A nanobody against an Lrp/AsnC family transcriptional regulator

The starting design is a 112-residue nanobody set against a helix and a neighbouring strand of its target, a transcriptional regulator of the Lrp/AsnC family.

Target sequence: MPVDALDTRILRLLLEQPRTSVREYARILGIARGTLQARLDRLERDGVITMAGPALSPAALGHPVLAFVHIEVTQGHLDDVGEELAAIPEIVEAHSITGGGDLLARVVARDAAHLEDVIQQLIRLPEVVRTRTEVALRQRVPHRLLPLVESIGRAAQEPPTTGSRPTPAPGTRPRH

Starting nanobody sequence: EVQLVESGGGLVQAGGSLRLSCVASGIDISEHMVAWYRQPPGNERDWVATIVGELLWYADSVKGRFTVSRDNAKNTLYLQMNSLEPEDTATYYCWDVNDDIWGQGTLVTVSS

Here is the predicted structure of the unmutated complex.
Amino acid sequence: MPVDALDTRILRLLLEQPRTSVREYARILGIARGTLQARLDRLERDGVITMAGPALSPAALGHPVLAFVHIEVTQGHLDDVGEELAAIPEIVEAHSITGGGDLLARVVARDAAHLEDVIQQLIRLPEVVRTRTEVALRQRVPHRLLPLVESIGRAAQEPPTTGSRPTPAPGTRPRH
Amino acid sequence: EVQLVESGGGLVQAGGSLRLSCVASGIDISEHMVAWYRQPPGNERDWVATIVGELLWYADSVKGRFTVSRDNAKNTLYLQMNSLEPEDTATYYCWDVNDDIWGQGTLVTVSS
């Protein structure tokens, strides 16, 4: 079921005020607590809300160096190497990619020596063919979802053209 | 095949300057994490400096005296060493971290 206007208001509050209670959220939204809990349960079941903890800063955890490591892998071994990457704590995210590399890893490190150690761990993996490293400079846009949630919410608030109630338009415009 | 070749070492008086070169083949050096290390006689290799893209790191012992630069057109890394001290005497190596390839090294001797 698509995310509707009430869902986006809920998601926005969760992102803006993550440390408050379900009771307080229900009060802010002007809905019954049971209604809010049912929506939260569905959003979790549908995978919109994940079980992730608080957002953390690697830099504040003493890991201010951010690098992107492109990893070429022996054909047919992407899954094997992907599992091995998961065992390296400094790899905070990795994707299979198209183009000139097979995997792209987001790596955090304390300093140059620590980044060297992580790269050395990667190239020792049995099916890694070669790597290339780019270090992130100034962060231009942080990882965040609030603007996306707001955009979805604006689309869900499109005025009805048929006299139906204003909340149920899950699509972006009256293509129905 | 990846190769790194250092050059420019030699004998220099204390207070002098020297520029080392590391010529890479088989890779685009601008896409790799590359470091300078040095090994003093009878001692372990010590980190000197590292370059990745536009980012540079230096060991405290060489900050302000040594400068790393890269000429992408020549696929070459440089180490400019100024205000040399006898303690800078070592064999200097460049290291392609992404391939785990070292050059043969170039000897720098700083006389008092």
């Amino acid at each position: 079921m698509p995310v509707d206007a009430l869902d986006t208001r809920i998601l926005r509050l969760l992102l803006e005020q993550p440390r408050t209670s379900v009771r307080e959220y229900a009060r802010i939204l002007g809905i019954a607590r049971g209604t809010l809990q049912a929506r939260l349960d569905r959003l979790e079941r549908d995978g919109v809300i994940t079980m992730a903890g608080p957002a953390l800063s690697p830099a504040a955890l003493g890991h201010p160096v951010l690098a992107f490591v492109h990893i070429e892998v022996t054909q047919g071994h992407l899954d094997d190497v992907g599992e091995e990457l998961a065992a390296i704590p400094e790899i905070v995210e990795a994707h299979s990619i198209t183009g000139g590399g097979d995997l792209l890893a987001r790596v955090v490190a304390r300093d140059a020596a620590h980044l060297e150690d992580v790269i050395q761990q990667l190239i020792r993996l049995p099916e890694v063919v070669r790597t290339r490293t780019e270090v992130a400079l100034r962060q231009r846009v942080p990882h965040r979802l609030l603007p996306l949630v707001e955009s979805i919410g604006r689309a869900a608030q499109e005025p009805p053209t048929t006299g139906s109630r204003p909340t149920p338009a899950p699509g972006t415009r009256p293509r129905h | 095949e990846v190769q790194l070749v250092e050059s420019g070492g030699g004998l220099v008086q204390a207070g002098g300057s020297l520029r080392l070169s590391c010529v890479a083949s088989g890779i685009d050096i601008s896409e790799h994490m590359v470091a300078w290390y040095r090994q003093p006689p009878g001692n372990e290799r010590d980190w000197v400096a590292t370059i990745v893209g536009e980012l540079l790191w230096y060991a405290d012992s060489v900050k302000g005296r040594f400068t790393v630069s890269r000429d992408n057109a020549k696929n070459t890394l440089y180490l400019q060493m100024n205000s040399l001290e006898p303690e800078d005497t070592a064999t200097y190596y460049c290291w392609d971290v992404n391939d785990d390839i070292w050059g043969q090294g170039t000897l720098v001797t700083v006389s008092s």

Residues are numbered sequentially along each chain, not by an antibody scheme. All structures and binding outcomes here are computed, with no measured affinity behind them.

The target's helix runs through Ala112, Leu115, Glu116, Ile119, Gln120 and Ile123. The nanobody covers it with Met33 of CDR1, Trp57 of CDR2, and Trp95, Val97 and Asp100 of CDR3, while its Tyr37 and Thr50 hydrogen-bond to Glu116. Along the target's strand, from Thr131 to Val135, the nanobody's Glu31 and Asn98 make hydrogen bonds and its Val52 and Leu55 add packing. Each variant is made from the best design so far and compared with it.

The first variant carries T50V in CDR2, and predicted affinity is much lower. The nanobody's Thr50 donates a hydrogen bond to the target's Glu116. Valine has nearly the same shape but no hydroxyl, and the variant has no reliable pose. The starting interface probably depends on that polar partner for the carboxylate.

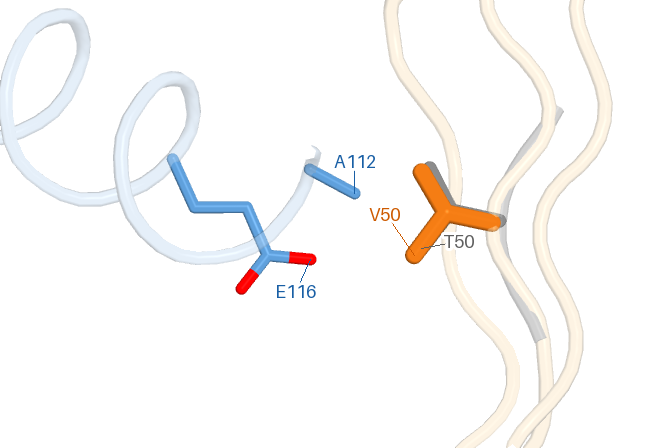
T50V overlaid on the earlier pose near target Ala112 and Glu116, with the old side chain gray, the new one orange and target residues blue. Throughout, dashed lines are the polar contacts of just the one model drawn; a bond that most other predictions lack is treated as absent in the text.

Combining V52D and E54D in CDR2 with D100Q in CDR3 greatly reduces predicted binding. The original residues lie against the target's Thr133 to Val135, Leu137, and Gln120 and Ile123, respectively. No dependable complex emerges. A carboxylate at position 52 could be unwelcome beside the target's Glu134 and nonpolar Val135, but the three effects cannot be separated.

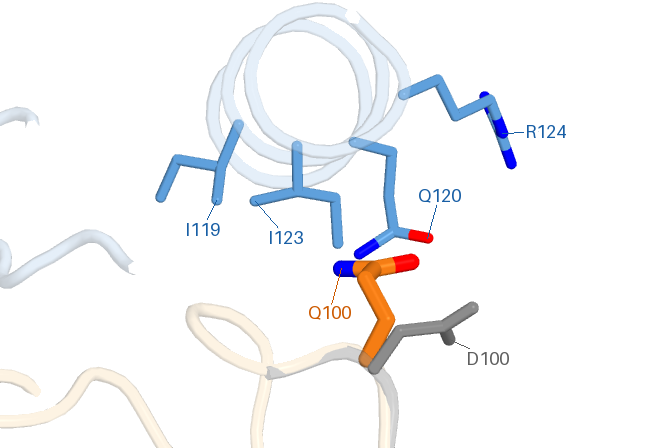
D100Q overlaid on the earlier pose, with target Ile119, Gln120, Ile123 and Arg124.

With D100N alone, predicted affinity is again far lower. The nanobody's Asp100 rests against the target's Gln120 and Ile123, and the asparagine variant cannot be placed with confidence. Since the edit keeps the size and removes the charge, the charge may matter, although these packing contacts do not show why.

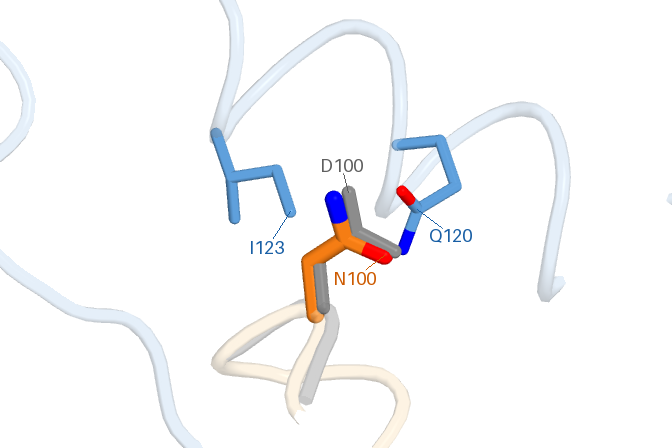
D100N beside target Gln120 and Ile123.

The CDR3 edit N98L sharply reduces predicted binding. The nanobody's Asn98 hydrogen-bonds to the target's Thr131 and Thr133 and lies against Arg132. A leucine side chain can make no hydrogen bonds, and the pose becomes uncertain, suggesting that this stretch of strand needs a polar partner.

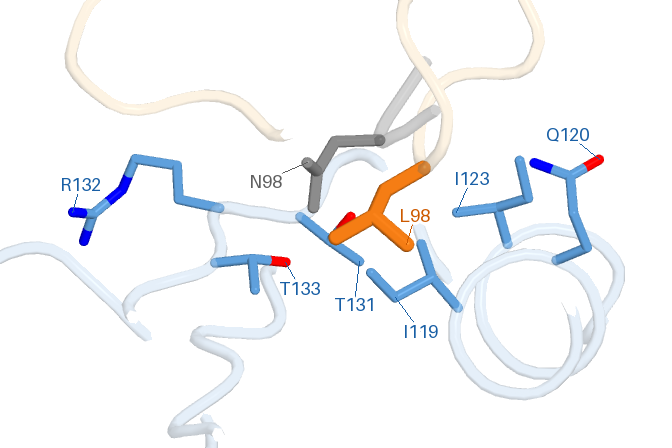
N98L overlaid on the earlier pose, with target Ile119, Gln120, Ile123 and Thr131 to Thr133.

For L55V together with D100Y, predicted affinity is much lower. The first edit shortens a CDR2 side chain that touches the target's Val135, and the second puts an aromatic ring where aspartate meets Gln120 and Ile123. No trustworthy pose results. Either could be responsible, though losing Asp100 is already costly by itself. The starting design remains the best so far.

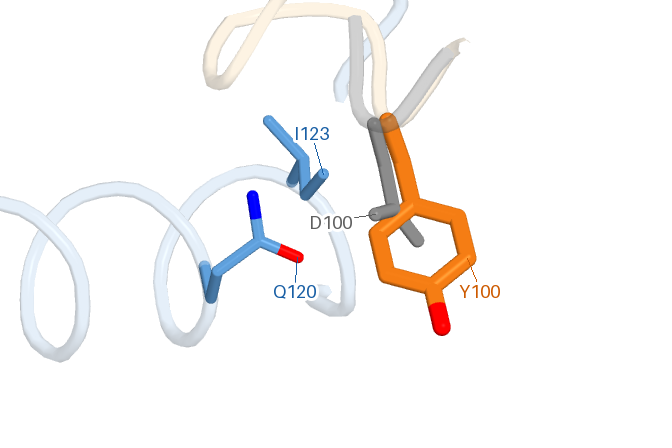
D100Y beside target Gln120 and Ile123.

The next variant joins E31D and M33V in CDR1 with W57S in CDR2, and predicted binding is improved. Asp31 keeps the backbone hydrogen bond to the target's Thr133 and adds a salt bridge with Arg132. Val33 touches the target's Glu116 and Thr133, whereas methionine spread across Ala112, Leu115, Glu116 and Ile119. Ser57 trades tryptophan's packing on the target's Val65 and Ala112 for close contact with Ala112 and Ala113, including hydrogen bonds to their backbone.

The nanobody's Trp47 and Thr50 also gain packing on the helix, while its Val97 loses a backbone hydrogen bond to the target's Gln120. Smaller side chains may let the surfaces settle together, though no single edit can be credited. All three are carried forward.

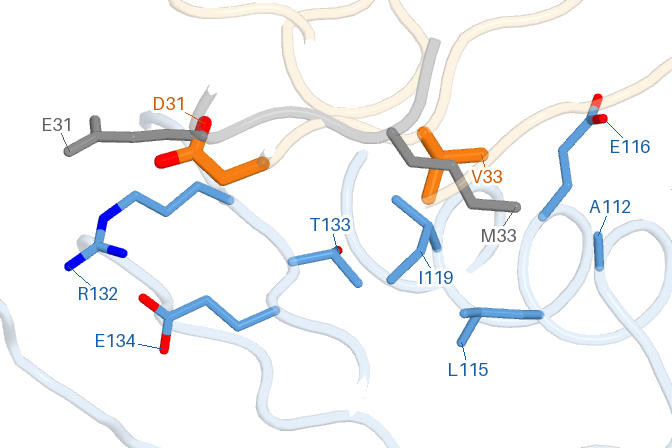
M33V and E31D with target Ala112, Leu115, Glu116, Ile119 and Arg132 to Glu134.

Predicted affinity is far lower when D31N is paired with V97M. Asparagine removes the charge that pairs with the target's Arg132, and methionine lengthens a CDR3 side chain already resting on the target's Glu116 and Ile119. The complex is no longer well defined. Lost attraction, crowding or both could be the cause.

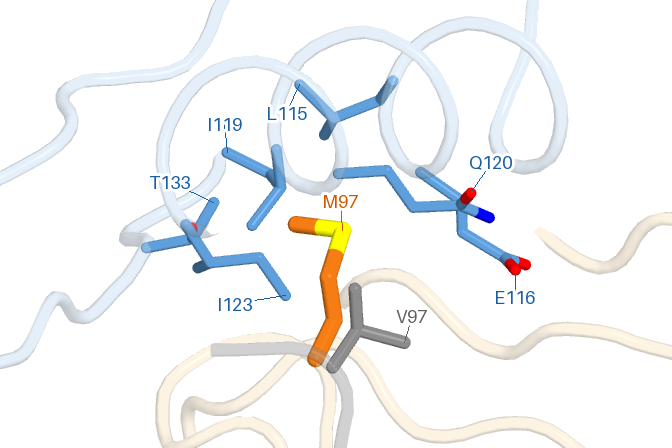
V97M overlaid on the earlier pose, with target Leu115, Glu116, Ile119, Gln120, Ile123 and Thr133.

The edits D31K, V33M and V52I together bring a large reduction in predicted binding. Lysine puts a positive charge opposite the target's Arg132. The other two add bulk where Val33 meets the target's Glu116 and Thr133 and where Val52 now meets Ala112, Leu115 and Val135. Repulsion and crowding are plausible, but there is no reliable pose in which to examine them.

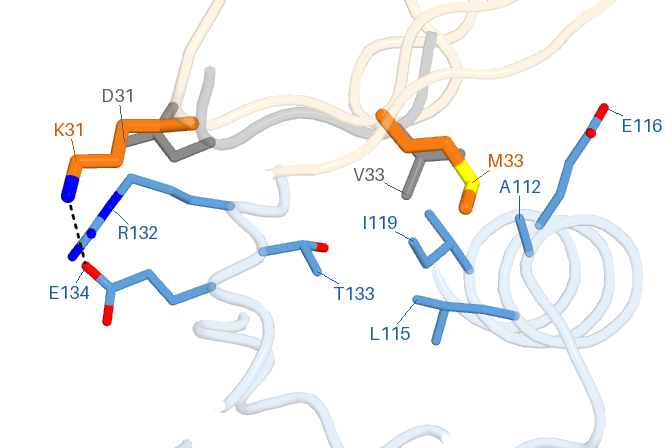
V33M and D31K with target Ala112, Leu115, Glu116, Ile119 and Arg132 to Glu134.

A variant with H32Y in CDR1 and W95H in CDR3 has much lower predicted affinity. The nanobody's His32 only grazes the target's Thr131 to Thr133, while its Trp95 lies against Gln120. The new rings find no convincing arrangement on the target. Histidine offers less packing surface than tryptophan, and tyrosine may be too large at position 32, but neither effect is isolated.

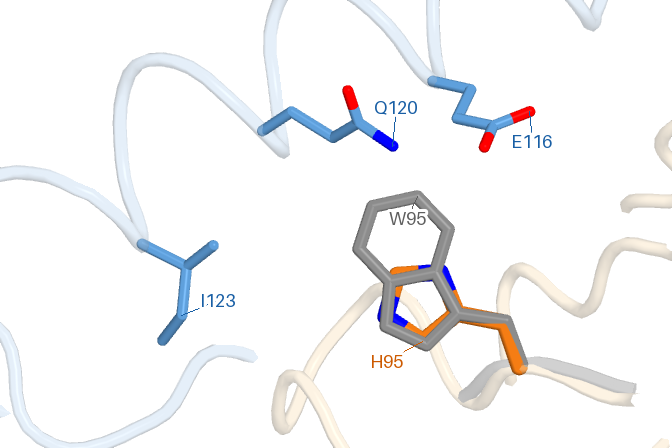
W95H near target Glu116, Gln120 and Ile123.

With D31E and L55I, predicted binding is reduced. Glu31 retains the salt bridge to the target's Arg132 and the backbone bond to Thr133, but loses packing on Arg132 and lies near the like-charged Glu134. Ile55 keeps leucine's contact with the target's Val65 while exchanging Val135 for Ala112. The nanobody's Asn98 also loses its packing on Arg132. A looser fit along the strand may account for the decline.

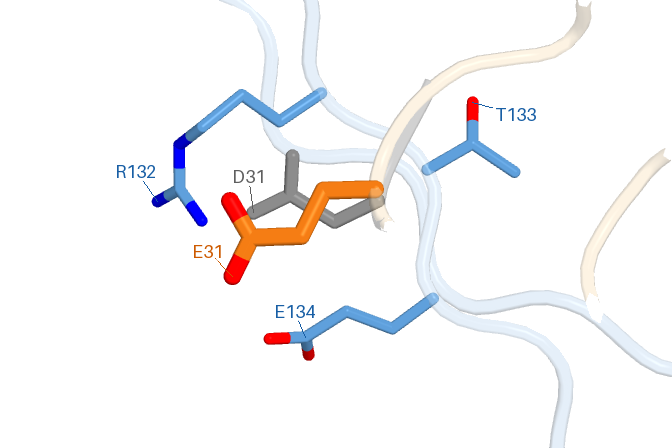
D31E beside target Arg132, Thr133 and Glu134.

Predicted affinity is higher for L56K combined with N98D. Position 56 in CDR2 scarcely reaches the target's Ala112 with either residue. Asp98 preserves the hydrogen bonds to the target's Thr131 and Thr133 and adds others to the backbone of Arg132 and Thr133. Nearby, the nanobody's Asp99 gains a salt bridge with the target's Arg130, and its Asp31 and His32 gain packing on Glu134 and Arg132, respectively. A carboxylate is well suited to accepting backbone hydrogen bonds, though a contribution from Lys56 cannot be excluded. Both edits enter the best design so far.

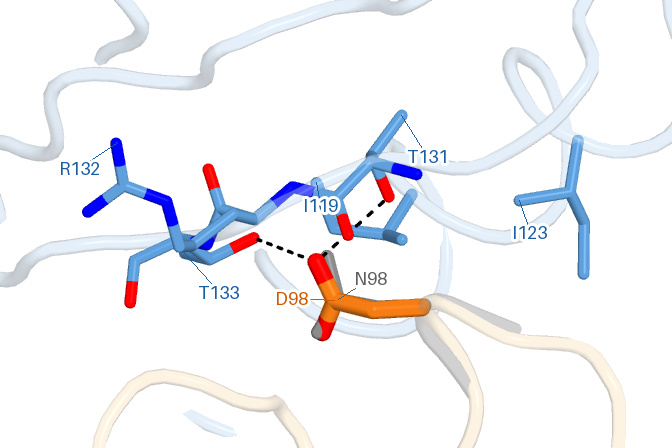
N98D with target Ile119, Ile123 and Thr131 to Thr133.

Introducing H32N and S57W leaves predicted binding greatly reduced. Asparagine replaces a ring that lies against the target's Arg132, and tryptophan removes the hydroxyl that bonds to the backbone of Ala112 and Ala113. The pose is unresolved. The starting design accommodates Trp57, but the remodelled interface may no longer have room for it, and H32N may also contribute.

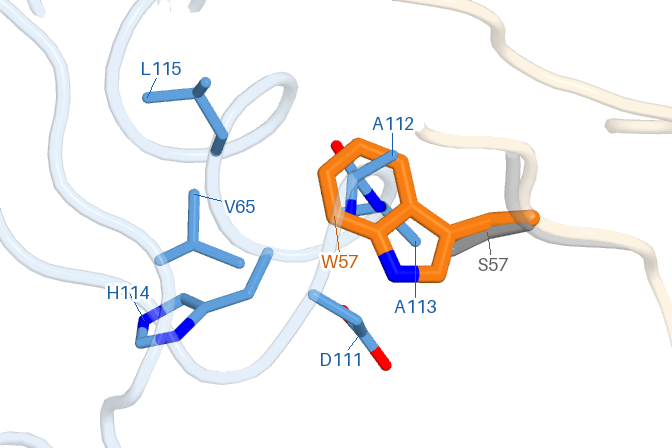
S57W overlaid on the earlier pose, with target Val65 and Asp111 to Leu115.

The single edit V97P gives far lower predicted affinity. The nanobody's Val97 sits against the target's Glu116, Ile119 and Gln120, and with proline no credible pose is found. Proline restricts the backbone and lacks an amide hydrogen, so it may both disturb this packing and misplace the adjacent Asp98.

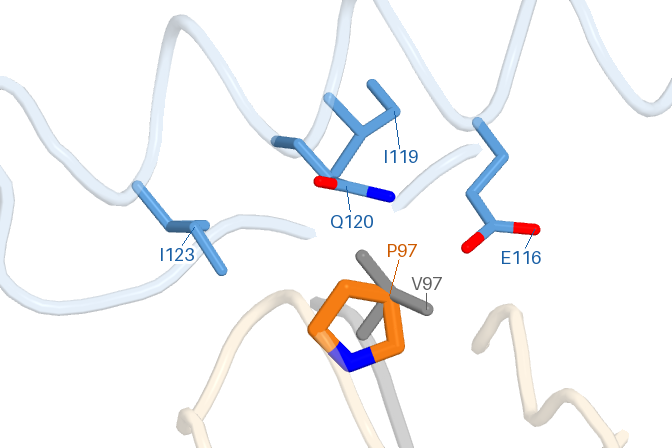
V97P overlaid on the earlier pose, with target Glu116, Ile119, Gln120 and Ile123.

With H32S alone, predicted binding is improved. Histidine packs against the target's Arg132, whereas serine only brushes Thr133, and the nanobody's Asp31 loses its packing on Glu134. The contacts do not explain the gain, though a small residue might ease the fit of CDR1. Ser32 is carried forward.

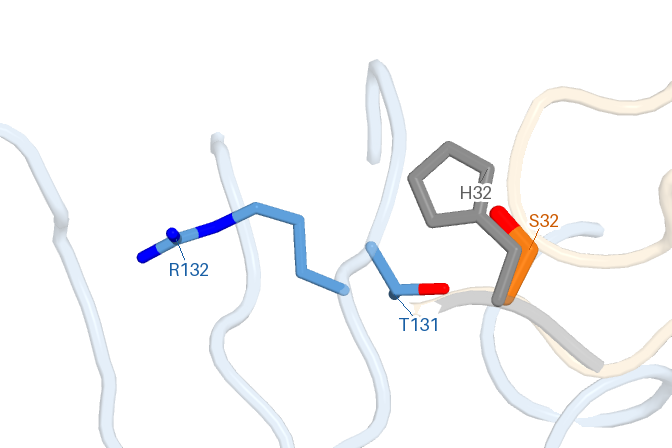
H32S near target Thr131 and Arg132.

When T50V is made in this background, predicted affinity is essentially unchanged. Val50 keeps threonine's packing on the target's Ala112 and Glu116 but loses the hydrogen bond to Glu116. The nanobody's Trp47 now supplies one, and its Asp31 regains contact with the target's Glu134. A substitute donor and a better-supported interface may explain why an edit so costly in the starting design is tolerated here. Thr50 is retained.

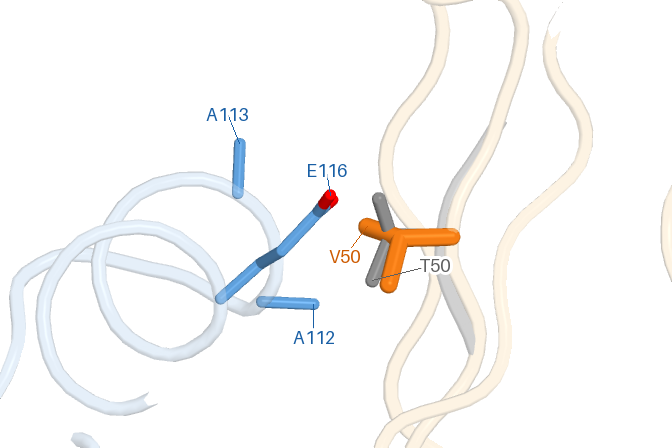
T50V with target Ala112, Ala113 and Glu116.

Pairing D31Y with V52A also leaves predicted binding about the same. Tyr31 gives up the salt bridge but packs on the target's Arg132 and Glu134, keeps the backbone bond to Thr133, and removes a negative charge from beside Glu134. Ala52 largely withdraws from the target's Ala112, Leu115 and Val135, while the nanobody's Val33 gains contact with Leu115. Gains and losses may cancel, and neither edit is kept.

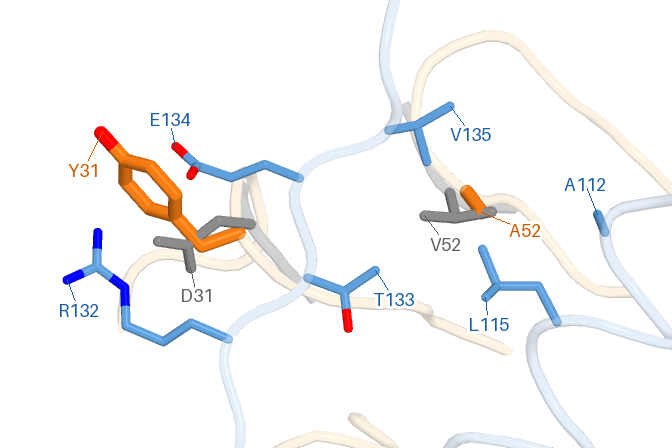
D31Y and V52A with target Ala112, Leu115 and Arg132 to Val135.

For L55I with D98S, predicted affinity is much lower. Ile55 again shifts from the target's Val135 to Ala112. Ser98 still hydrogen-bonds to the target's Thr131 but loses aspartate's bonds to Thr133 and its packing on Thr131 and Arg132. The salt bridge from the nanobody's Asp31 to Arg132 also disappears. Serine is probably too short to span the strand, although Ile55 may share the cost.

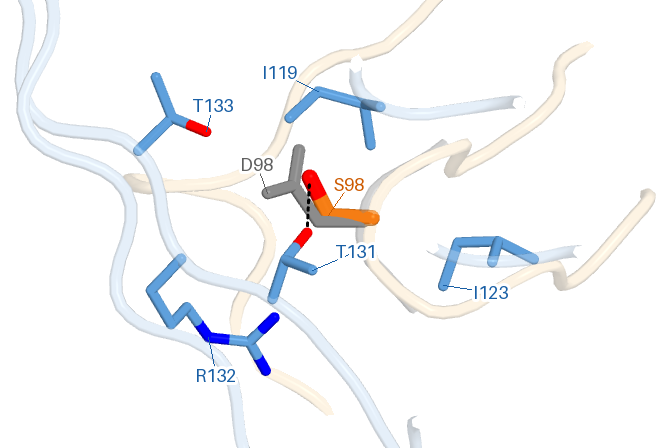
D98S with target Ile119, Ile123 and Thr131 to Thr133.

The best design overall carries E31D, H32S, M33V, L56K, W57S and N98D. Its interface is modelled with confidence, and its predicted affinity is much higher than that of the starting design.

Final nanobody sequence: EVQLVESGGGLVQAGGSLRLSCVASGIDISDSVVAWYRQPPGNERDWVATIVGELKSYADSVKGRFTVSRDNAKNTLYLQMNSLEPEDTATYYCWDVDDDIWGQGTLVTVSS

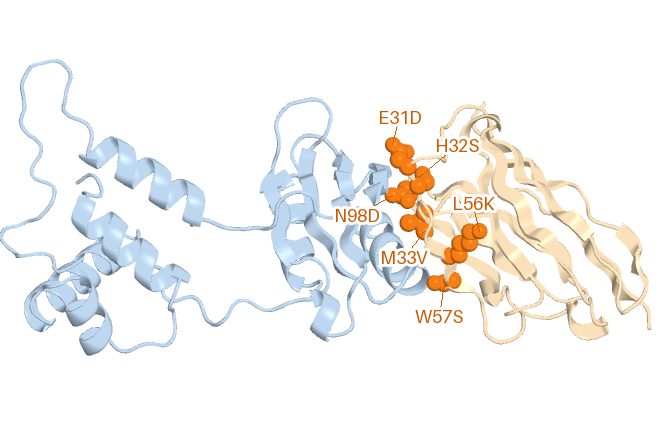
The final complex, with the target pale blue, the nanobody pale orange and the side chains that differ from the start as orange spheres.

Along the target's strand from Arg130 to Thr133, the predictions favor short acidic side chains. The nanobody's Asp98 hydrogen-bonds to both threonines, and its Asp99 and Asp31 pair with Arg130 and Arg132. Position 31 has some latitude, since tyrosine keeps the backbone bond and is tolerated alongside Ala52. Serine is preferred to histidine at position 32.

Against the target's helix, the predictions favor compact residues at nanobody positions 33 and 97, with valine at both, and a small hydrogen-bonding Ser57 beside the target's Ala112 and Ala113. The target's Glu116 is best supplied with donors, here Tyr37 and Thr50, with Trp47 able to stand in for the latter in the refined interface. The nanobody's Val52 and Leu55 cover the nonpolar surface around the target's Val135, while its Trp95 and Asp100 meet Gln120 and Ile123.

The clearest things to avoid in the nanobody, each computed to be costly alone, are leucine at 98, proline at 97 and neutralizing Asp100 to asparagine. Combined edits also argue, less directly, against asparagine or lysine at 31, serine at 98, isoleucine at 55 and restoring bulk at 33 or 57.